The target is imidazole glycerol phosphate synthase subunit hisH from Cyanidium caldarium.

Target sequence: MKNIGIINCGMGNLHSVSNAISNIGFNPVIINASKDLVSFACSALVLPGVGSFDLAIDRLEKKNLIEPVKLWIQEDRPFVGICLGLQLLFEGSDEGSKPGLKIFNGYVSQFKHSLVKKVPHMGWNKLYFNRFNTIDNLVPHYFHYDLQPWAYFVHSYYIEPKDCYTFNTTSLTFYGKQKIVSSISYNNILATQFHPEKSGLFGLFILKRFLSSY

Starting nanobody, numbered sequentially along the chain: EVQLVESGGGLVQAGGSLRLFCAASGFTFSDHFMAWLRQAPGKRREWVAMWNTGGETDYADSVKDRFTISRDNAKNTVSLQMNSLKPEDTAIYFCATDIWLTGDEFFTDYWGQGTQVTVSS

Folding the sequences together gives this model.
Amino acid sequence: MKNIGIINCGMGNLHSVSNAISNIGFNPVIINASKDLVSFACSALVLPGVGSFDLAIDRLEKKNLIEPVKLWIQEDRPFVGICLGLQLLFEGSDEGSKPGLKIFNGYVSQFKHSLVKKVPHMGWNKLYFNRFNTIDNLVPHYFHYDLQPWAYFVHSYYIEPKDCYTFNTTSLTFYGKQKIVSSISYNNILATQFHPEKSGLFGLFILKRFLSSY
Amino acid sequence: EVQLVESGGGLVQAGGSLRLFCAASGFTFSDHFMAWLRQAPGKRREWVAMWNTGGETDYADSVKDRFTISRDNAKNTVSLQMNSLKPEDTAIYFCATDIWLTGDEFFTDYWGQGTQVTVSS
Repeated sequence: MKNIGIINCGMGNLHSVSNAISNIGFNPVIINASKDLVSFACSALVLPGVGSFDLAIDRLEKKNLIEPVKLWIQEDRPFVGICLGLQLLFEGSDEGSKPGLKIFNGYVSQFKHSLVKKVPHMGWNKLYFNRFNTIDNLVPHYFHYDLQPWAYFVHSYYIEPKDCYTFNTTSLTFYGKQKIVSSISYNNILATQFHPEKSGLFGLFILKRFLSSY
Repeated sequence: EVQLVESGGGLVQAGGSLRLFCAASGFTFSDHFMAWLRQAPGKRREWVAMWNTGGETDYADSVKDRFTISRDNAKNTVSLQMNSLKPEDTAIYFCATDIWLTGDEFFTDYWGQGTQVTVSS
């Protein structure tokens, strides 16, 4: 049974993520320091989170996890970002003043009042995928025709990747008039604005498909 | 700016064949999925054929085995060979980039002005 490291940045519901990882046949372990990555011999890393961008960065700094996470990604090791964990991969956020991990070019923006009526974006919403799985191991083929994939969202900010068409966008979602990049993939990174751990069978299949490829 | 220009439409008798062409510009052609859509009179636009960046193709059930999508990355063109045409294939045909699907619904940011195909019985 492979160990999946779940980074504890002090934010979000680690129980839901741990339960999802267990349910799909992996052993979830909590990462509080860089030594935990080595001692647990993690095969993949999950960065979950909900809430404040700056607070998450501060807590990762206090735990000395910024550089180990960047190194993990630079070494092309399996990585999953969930909600805030997707946003932290970018350069920064309207929510705060601290720089993100800067794995991807682009920024995290506040919803525009003219485009959406209610913030946060909370609840189930549709995902639009390419008809083909553009990442051979990430989106199960049987979710394209016969199942309309819905996922659970709870967020007040959304990513704006700088080079959208050169970036591996795996899904889009519409909230009001705002088009949202709802998931991305690049090398061995899968990152979602939605919460796969709260998105039923669809969310579990995405996680299982990705983590089973390593 | 993204531009998609369709050509090759016309009038053809049932059972006949036609080849449509699409010239693309304003983006890195090889990085995008390409597709053909059509809209018959009084009906909603529907997707017809797709070609991804990895060389995979897919077709709507109504045209499968009769239509073939082809792609030329060197010339930035995509084409649609339409064989065994039926009156119900009568439509305006559009070239499009990057189709996003959810169930029976789809979205695309860019499509051309279209080319008319008319199939007489």

All structures and binding effects described here are computed, not measured.

## Round 1: E56V and F107H

The starting nanobody is the first baseline. Its E56, in CDR2, rests against target F132, and its F107, in CDR3, lies against target Y128, F174 and K179. Under E56V and F107H, predicted binding is impaired.

The variant has no reliably modelled pose. Histidine is smaller and more polar than phenylalanine and may suit this largely aromatic patch less well, but either replacement could be responsible.

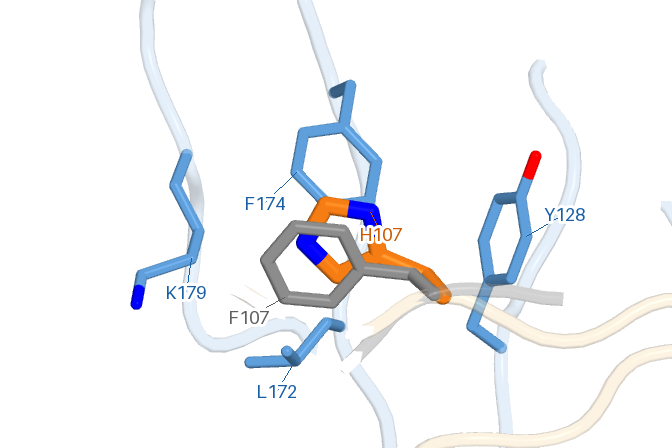
F107H beside target Y128, L172, F174 and K179, with the old side chain in gray, the new one in orange and target residues in blue. Here and below, any dashes link polar atoms that lie close in one sampled model; a bond that most other predictions lack is treated as absent in the text.

## Round 2: T57L and I99E

Binder T57, in CDR2, only grazes target F132, while I99, in CDR3, brushes target F129 and N130. With T57L and I99E, the binder likely ranks below the baseline.

Its placement on the target is uncertain, and the faint original contacts explain little. One possibility is that a charge at binder position 99 unsettles the adjoining part of CDR3.

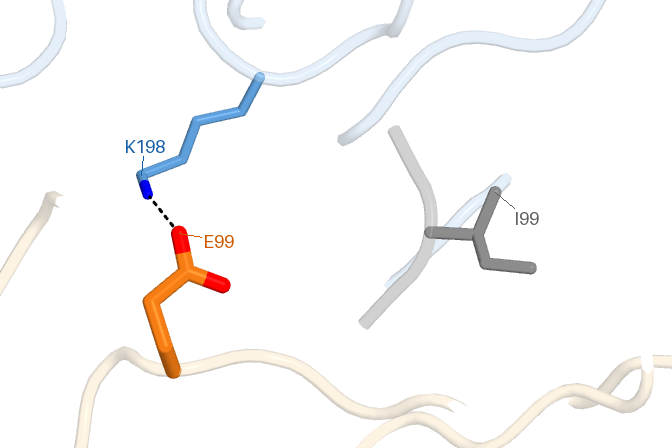
I99E with target K198, the old binder laid onto the new pose.

## Round 3: D104K and F107Y

Binder D104, in CDR3, has no lasting contact with the target, whereas F107 meets target Y128, F174 and K179. Together, D104K and F107Y are predicted to make a better binder, and both enter the baseline.

K104 forms a salt bridge with target D146. Y107 keeps the contacts of phenylalanine and also reaches target L172. Complementary charge and broader ring packing are both plausible contributors, and this round cannot separate them.

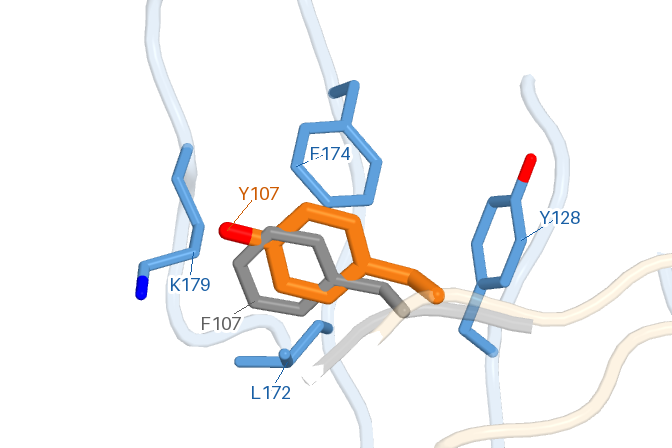
F107Y among target Y128, L172, F174 and K179.

## Round 4: D98M and G103V

In the binder's CDR3, D98 has no consistent target partner, and G103 lightly touches target Y145, D146 and Q148. D98M and G103V send computed binding sharply down from the baseline.

No dependable pose emerges. Glycine permits backbone shapes and close approaches that branched valine does not, so the loop may be distorted, although M98 could also contribute.

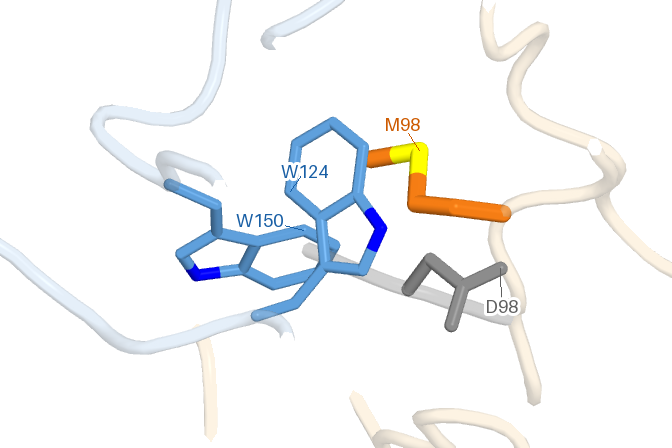
D98M with target W124 and W150, the old binder laid onto the new pose.

## Round 5: T102V and K104D

Binder T102, in CDR3, hydrogen-bonds to the backbone of target L127 and rests on target Y128. Binder K104 pairs with target D146. With T102V and K104D, modelled binding comes out far weaker than for the baseline.

The complex cannot be modelled with confidence. Valine has roughly the shape of threonine but lacks its hydrogen-bonding hydroxyl, and aspartate reverses the charge that complemented target D146. Either loss could matter.

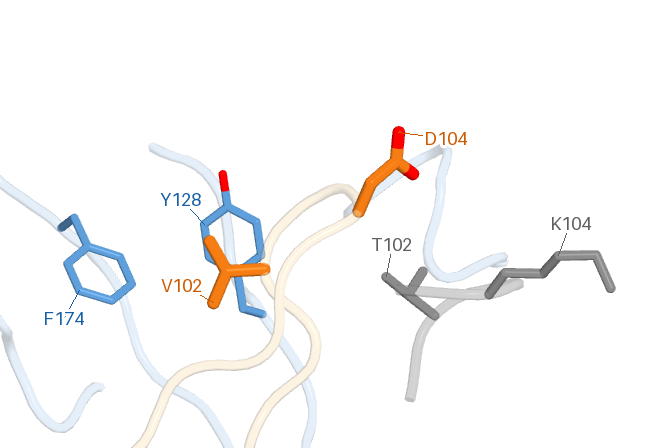
T102V and K104D with target Y128 and F174, the old binder laid onto the new pose.

## Round 6: D98L and D109Y

These positions lie at opposite ends of the binder's CDR3, where D98 lacks a steady contact and D109 forms a salt bridge with target K179. Under D98L and D109Y, predicted binding is roughly preserved, and the baseline stands.

The binder sits differently, however. L98 lies against target Y142 and F143, while Y109 meets target F129, Y145 and P149 and hydrogen-bonds to the backbone of target L147. These contacts may offset the lost salt bridge, so the result says little about what the original pose tolerates.

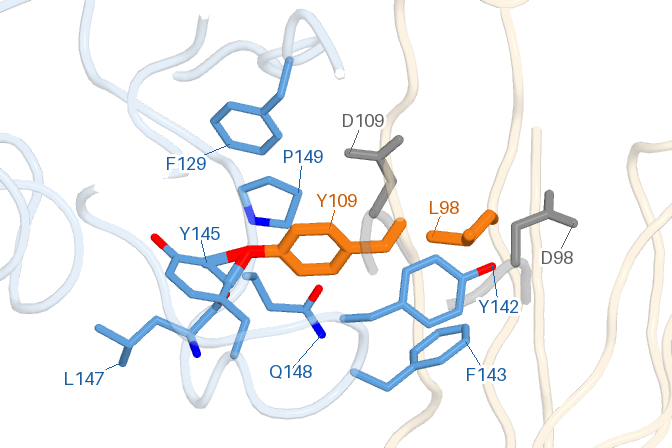
D109Y and D98L with target F129, Y142, F143, Y145, L147 and P149, the old binder laid onto the new pose.

## Round 7: D98E and L101F

Binder L101, in CDR3, shares a backbone hydrogen bond with target F129 and leans on target R131. Binder D98 still has no regular partner. With D98E and L101F, the binder is expected to rank above the baseline, and both are carried forward.

F101 retains the contacts of leucine and adds target F143. E98 only skims target N130, and binder D58 stops packing against target R131. The added aromatic contact is the more evident explanation, though neither replacement is tested alone.

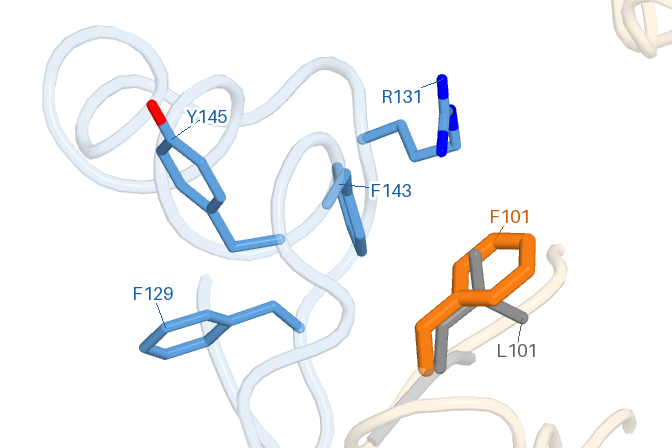
L101F among target F129, R131, F143 and Y145.

## Round 8: W51F

Binder W51, in CDR2, makes only glancing contact with target F132. W51F is predicted to be about neutral and is not retained.

F51 touches that residue just as lightly. Elsewhere, binder D31 gains a hydrogen bond to target Y165, and binder E98 packs against and hydrogen-bonds to target N130, while binder Y107 loses target L172. These shifts may balance out, and tryptophan itself appears dispensable.

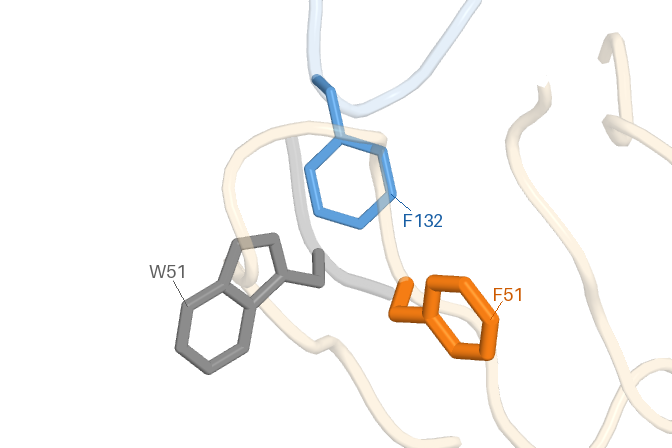
W51F beside target F132.

## Round 9: K104Y

In the present baseline, binder K104 lies against target D146. K104Y brings computed binding slightly down, so lysine stays.

Y104 rests on target L147 instead. Hydrogen bonds appear between binder D31 and target Y165, and between the backbone of binder G103 and target Y142. Meanwhile, binder W47, D58 and Y107 lose their packing with target R131, F132 and L172, respectively. The small cost may reflect this exchange or the removal of a positive charge near target D146.

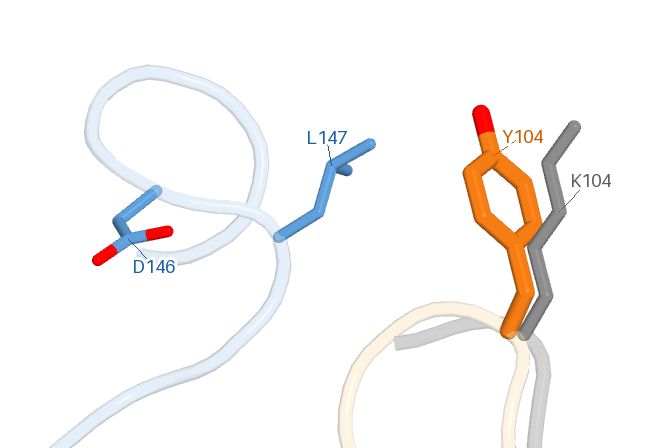
K104Y beside target D146 and L147.

## Round 10: E98D and I99N

Binder E98 skims target N130, and binder I99 brushes target F129 and N130. With E98D and I99N, predicted binding comes out far weaker than for the baseline.

No trustworthy pose is found, and such light contacts do not account for so large a loss. As in round 2, a polar residue replaces I99, which suggests that its hydrophobic side chain supports the loop. In both rounds, however, a second replacement clouds the inference.

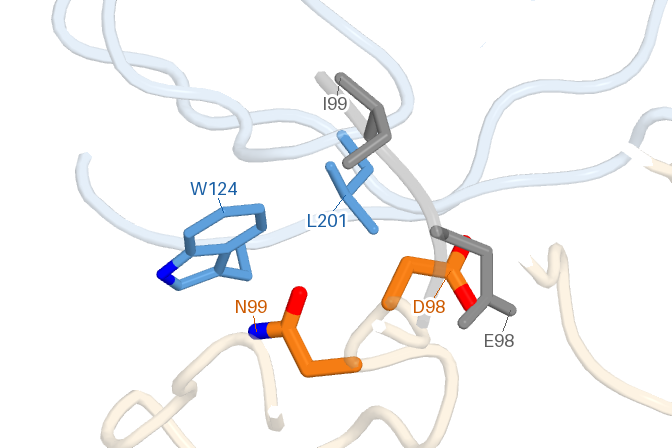
I99N and E98D with target W124 and L201, the old binder laid onto the new pose.

## Round 11: W51M

Binder W51 remains at the fringe of the interface, grazing target F132. Under W51M, predicted binding is greatly improved, and M51 joins the baseline.

Methionine also makes little contact with target F132, but binder F33, in CDR1, now reaches target N133. The contacts alone hardly explain the size of the gain. Since phenylalanine at position 51 is neutral, a flexible, nonaromatic side chain may let the neighboring binder residues settle more favorably.

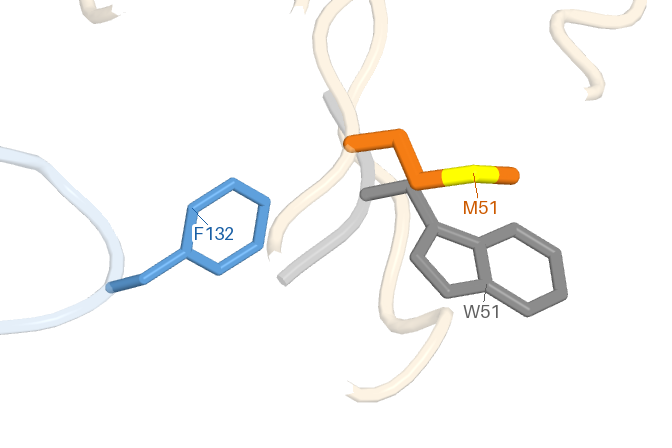
W51M beside target F132.

## Round 12: Y107L

Binder Y107 now lies against target Y128 and F174. With Y107L, the binder is expected to rank far below the baseline.

The variant finds no well-defined pose. Leucine is hydrophobic but has no flat ring, so hydrophobicity alone seems insufficient against these aromatic target residues.

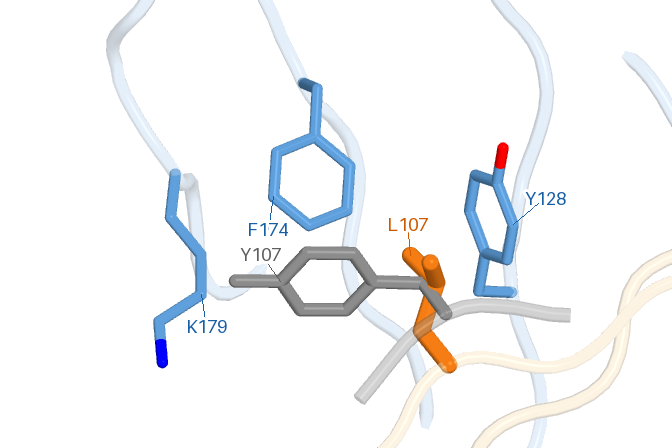
Y107L near target Y128, F174 and K179.

## Round 13: Y107T

The same binder tyrosine, resting on target Y128 and F174, is replaced by threonine. Y107T is predicted to make a far worse binder, and tyrosine stays.

T107 still touches both residues. However, binder F33 loses target F132 and N133, and the backbone of binder I99 loses a hydrogen bond to target N130. Binder D31 approaches the like charge of target D163, while binder T102 gains contact with target Q148. A hydroxyl is apparently no substitute for the ring, which may help position the whole binder.

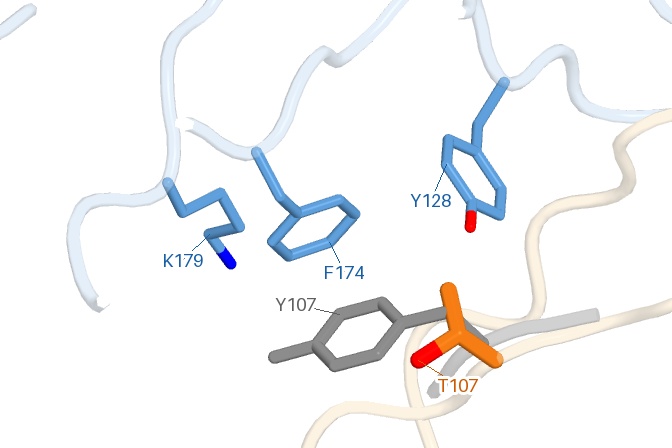
Y107T near target Y128, F174 and K179.

## Round 14: F101R and E105L

Binder F101 hydrogen-bonds backbone to backbone with target F129 and lies against target R131 and F143. Binder E105, also in CDR3, forms a salt bridge with target K126. F101R and E105L take modelled binding steeply down from the baseline, and neither is kept.

The pose is unresolved. Arginine would bring a positive charge near target R131, and leucine cannot form a salt bridge with target K126. Either could explain the decline.

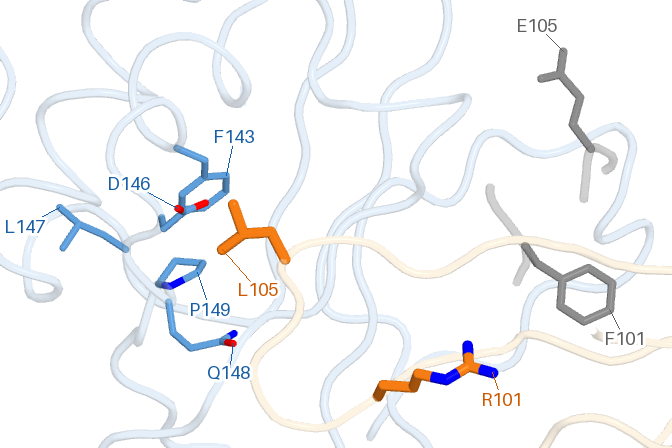
E105L and F101R with target F143, D146, L147, Q148 and P149, the old binder laid onto the new pose.

## What the target favors

The best design of the series is that of round 11. It carries W51M, D98E, L101F, D104K and F107Y, has a confidently modelled interface, and is predicted to bind far better than the start.

Final sequence: EVQLVESGGGLVQAGGSLRLFCAASGFTFSDHFMAWLRQAPGKRREWVAMMNTGGETDYADSVKDRFTISRDNAKNTVSLQMNSLKPEDTAIYFCATEIWFTGKEFYTDYWGQGTQVTVSS

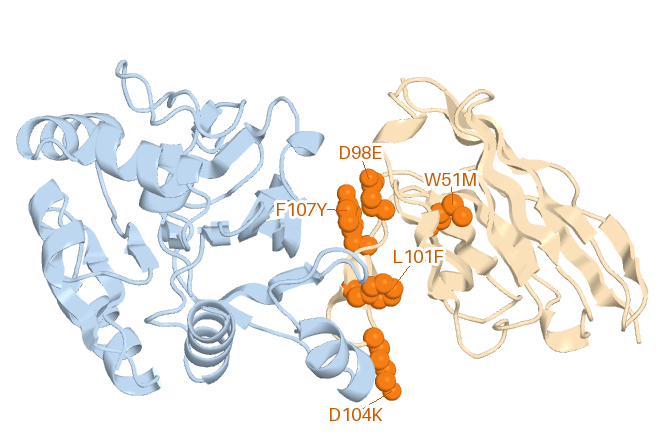
The final complex, with the target in pale blue, the binder in pale orange and side chains that differ from the start as orange spheres.

The predictions favor a CDR3 laid against the target strand from K126 to F129. Binder W100 covers target Y128, F129, N130, T169, S171 and L172, though its replacement is untested. The backbones of binder I99, F101 and G103 hydrogen-bond to target N130, F129 and L147, respectively. Alongside, binder F33, W47, M50, N52, E56 and D58 gather around the target loop from N130 to N133, with D58 forming a salt bridge to target R131.

The clearest preferences in the binder are for a large aromatic ring at 107, facing target Y128 and F174, and for methionine at 51, which probably acts indirectly. Lysine at 104, near target D146, is mildly preferred to tyrosine. Paired replacements give more tentative support to glutamate at 98, a hydrophobic residue at 99, phenylalanine at 101, threonine at 102 and glycine at 103. Binder E105 and D109 complement target K126 and K179 in this pose.

The predictions weigh most directly against leucine or threonine at binder position 107. With less certainty, they also disfavor histidine there, polar residues at 99, arginine at 101, valine at 102 or 103, a negative charge at 104 and loss of the acid at 105.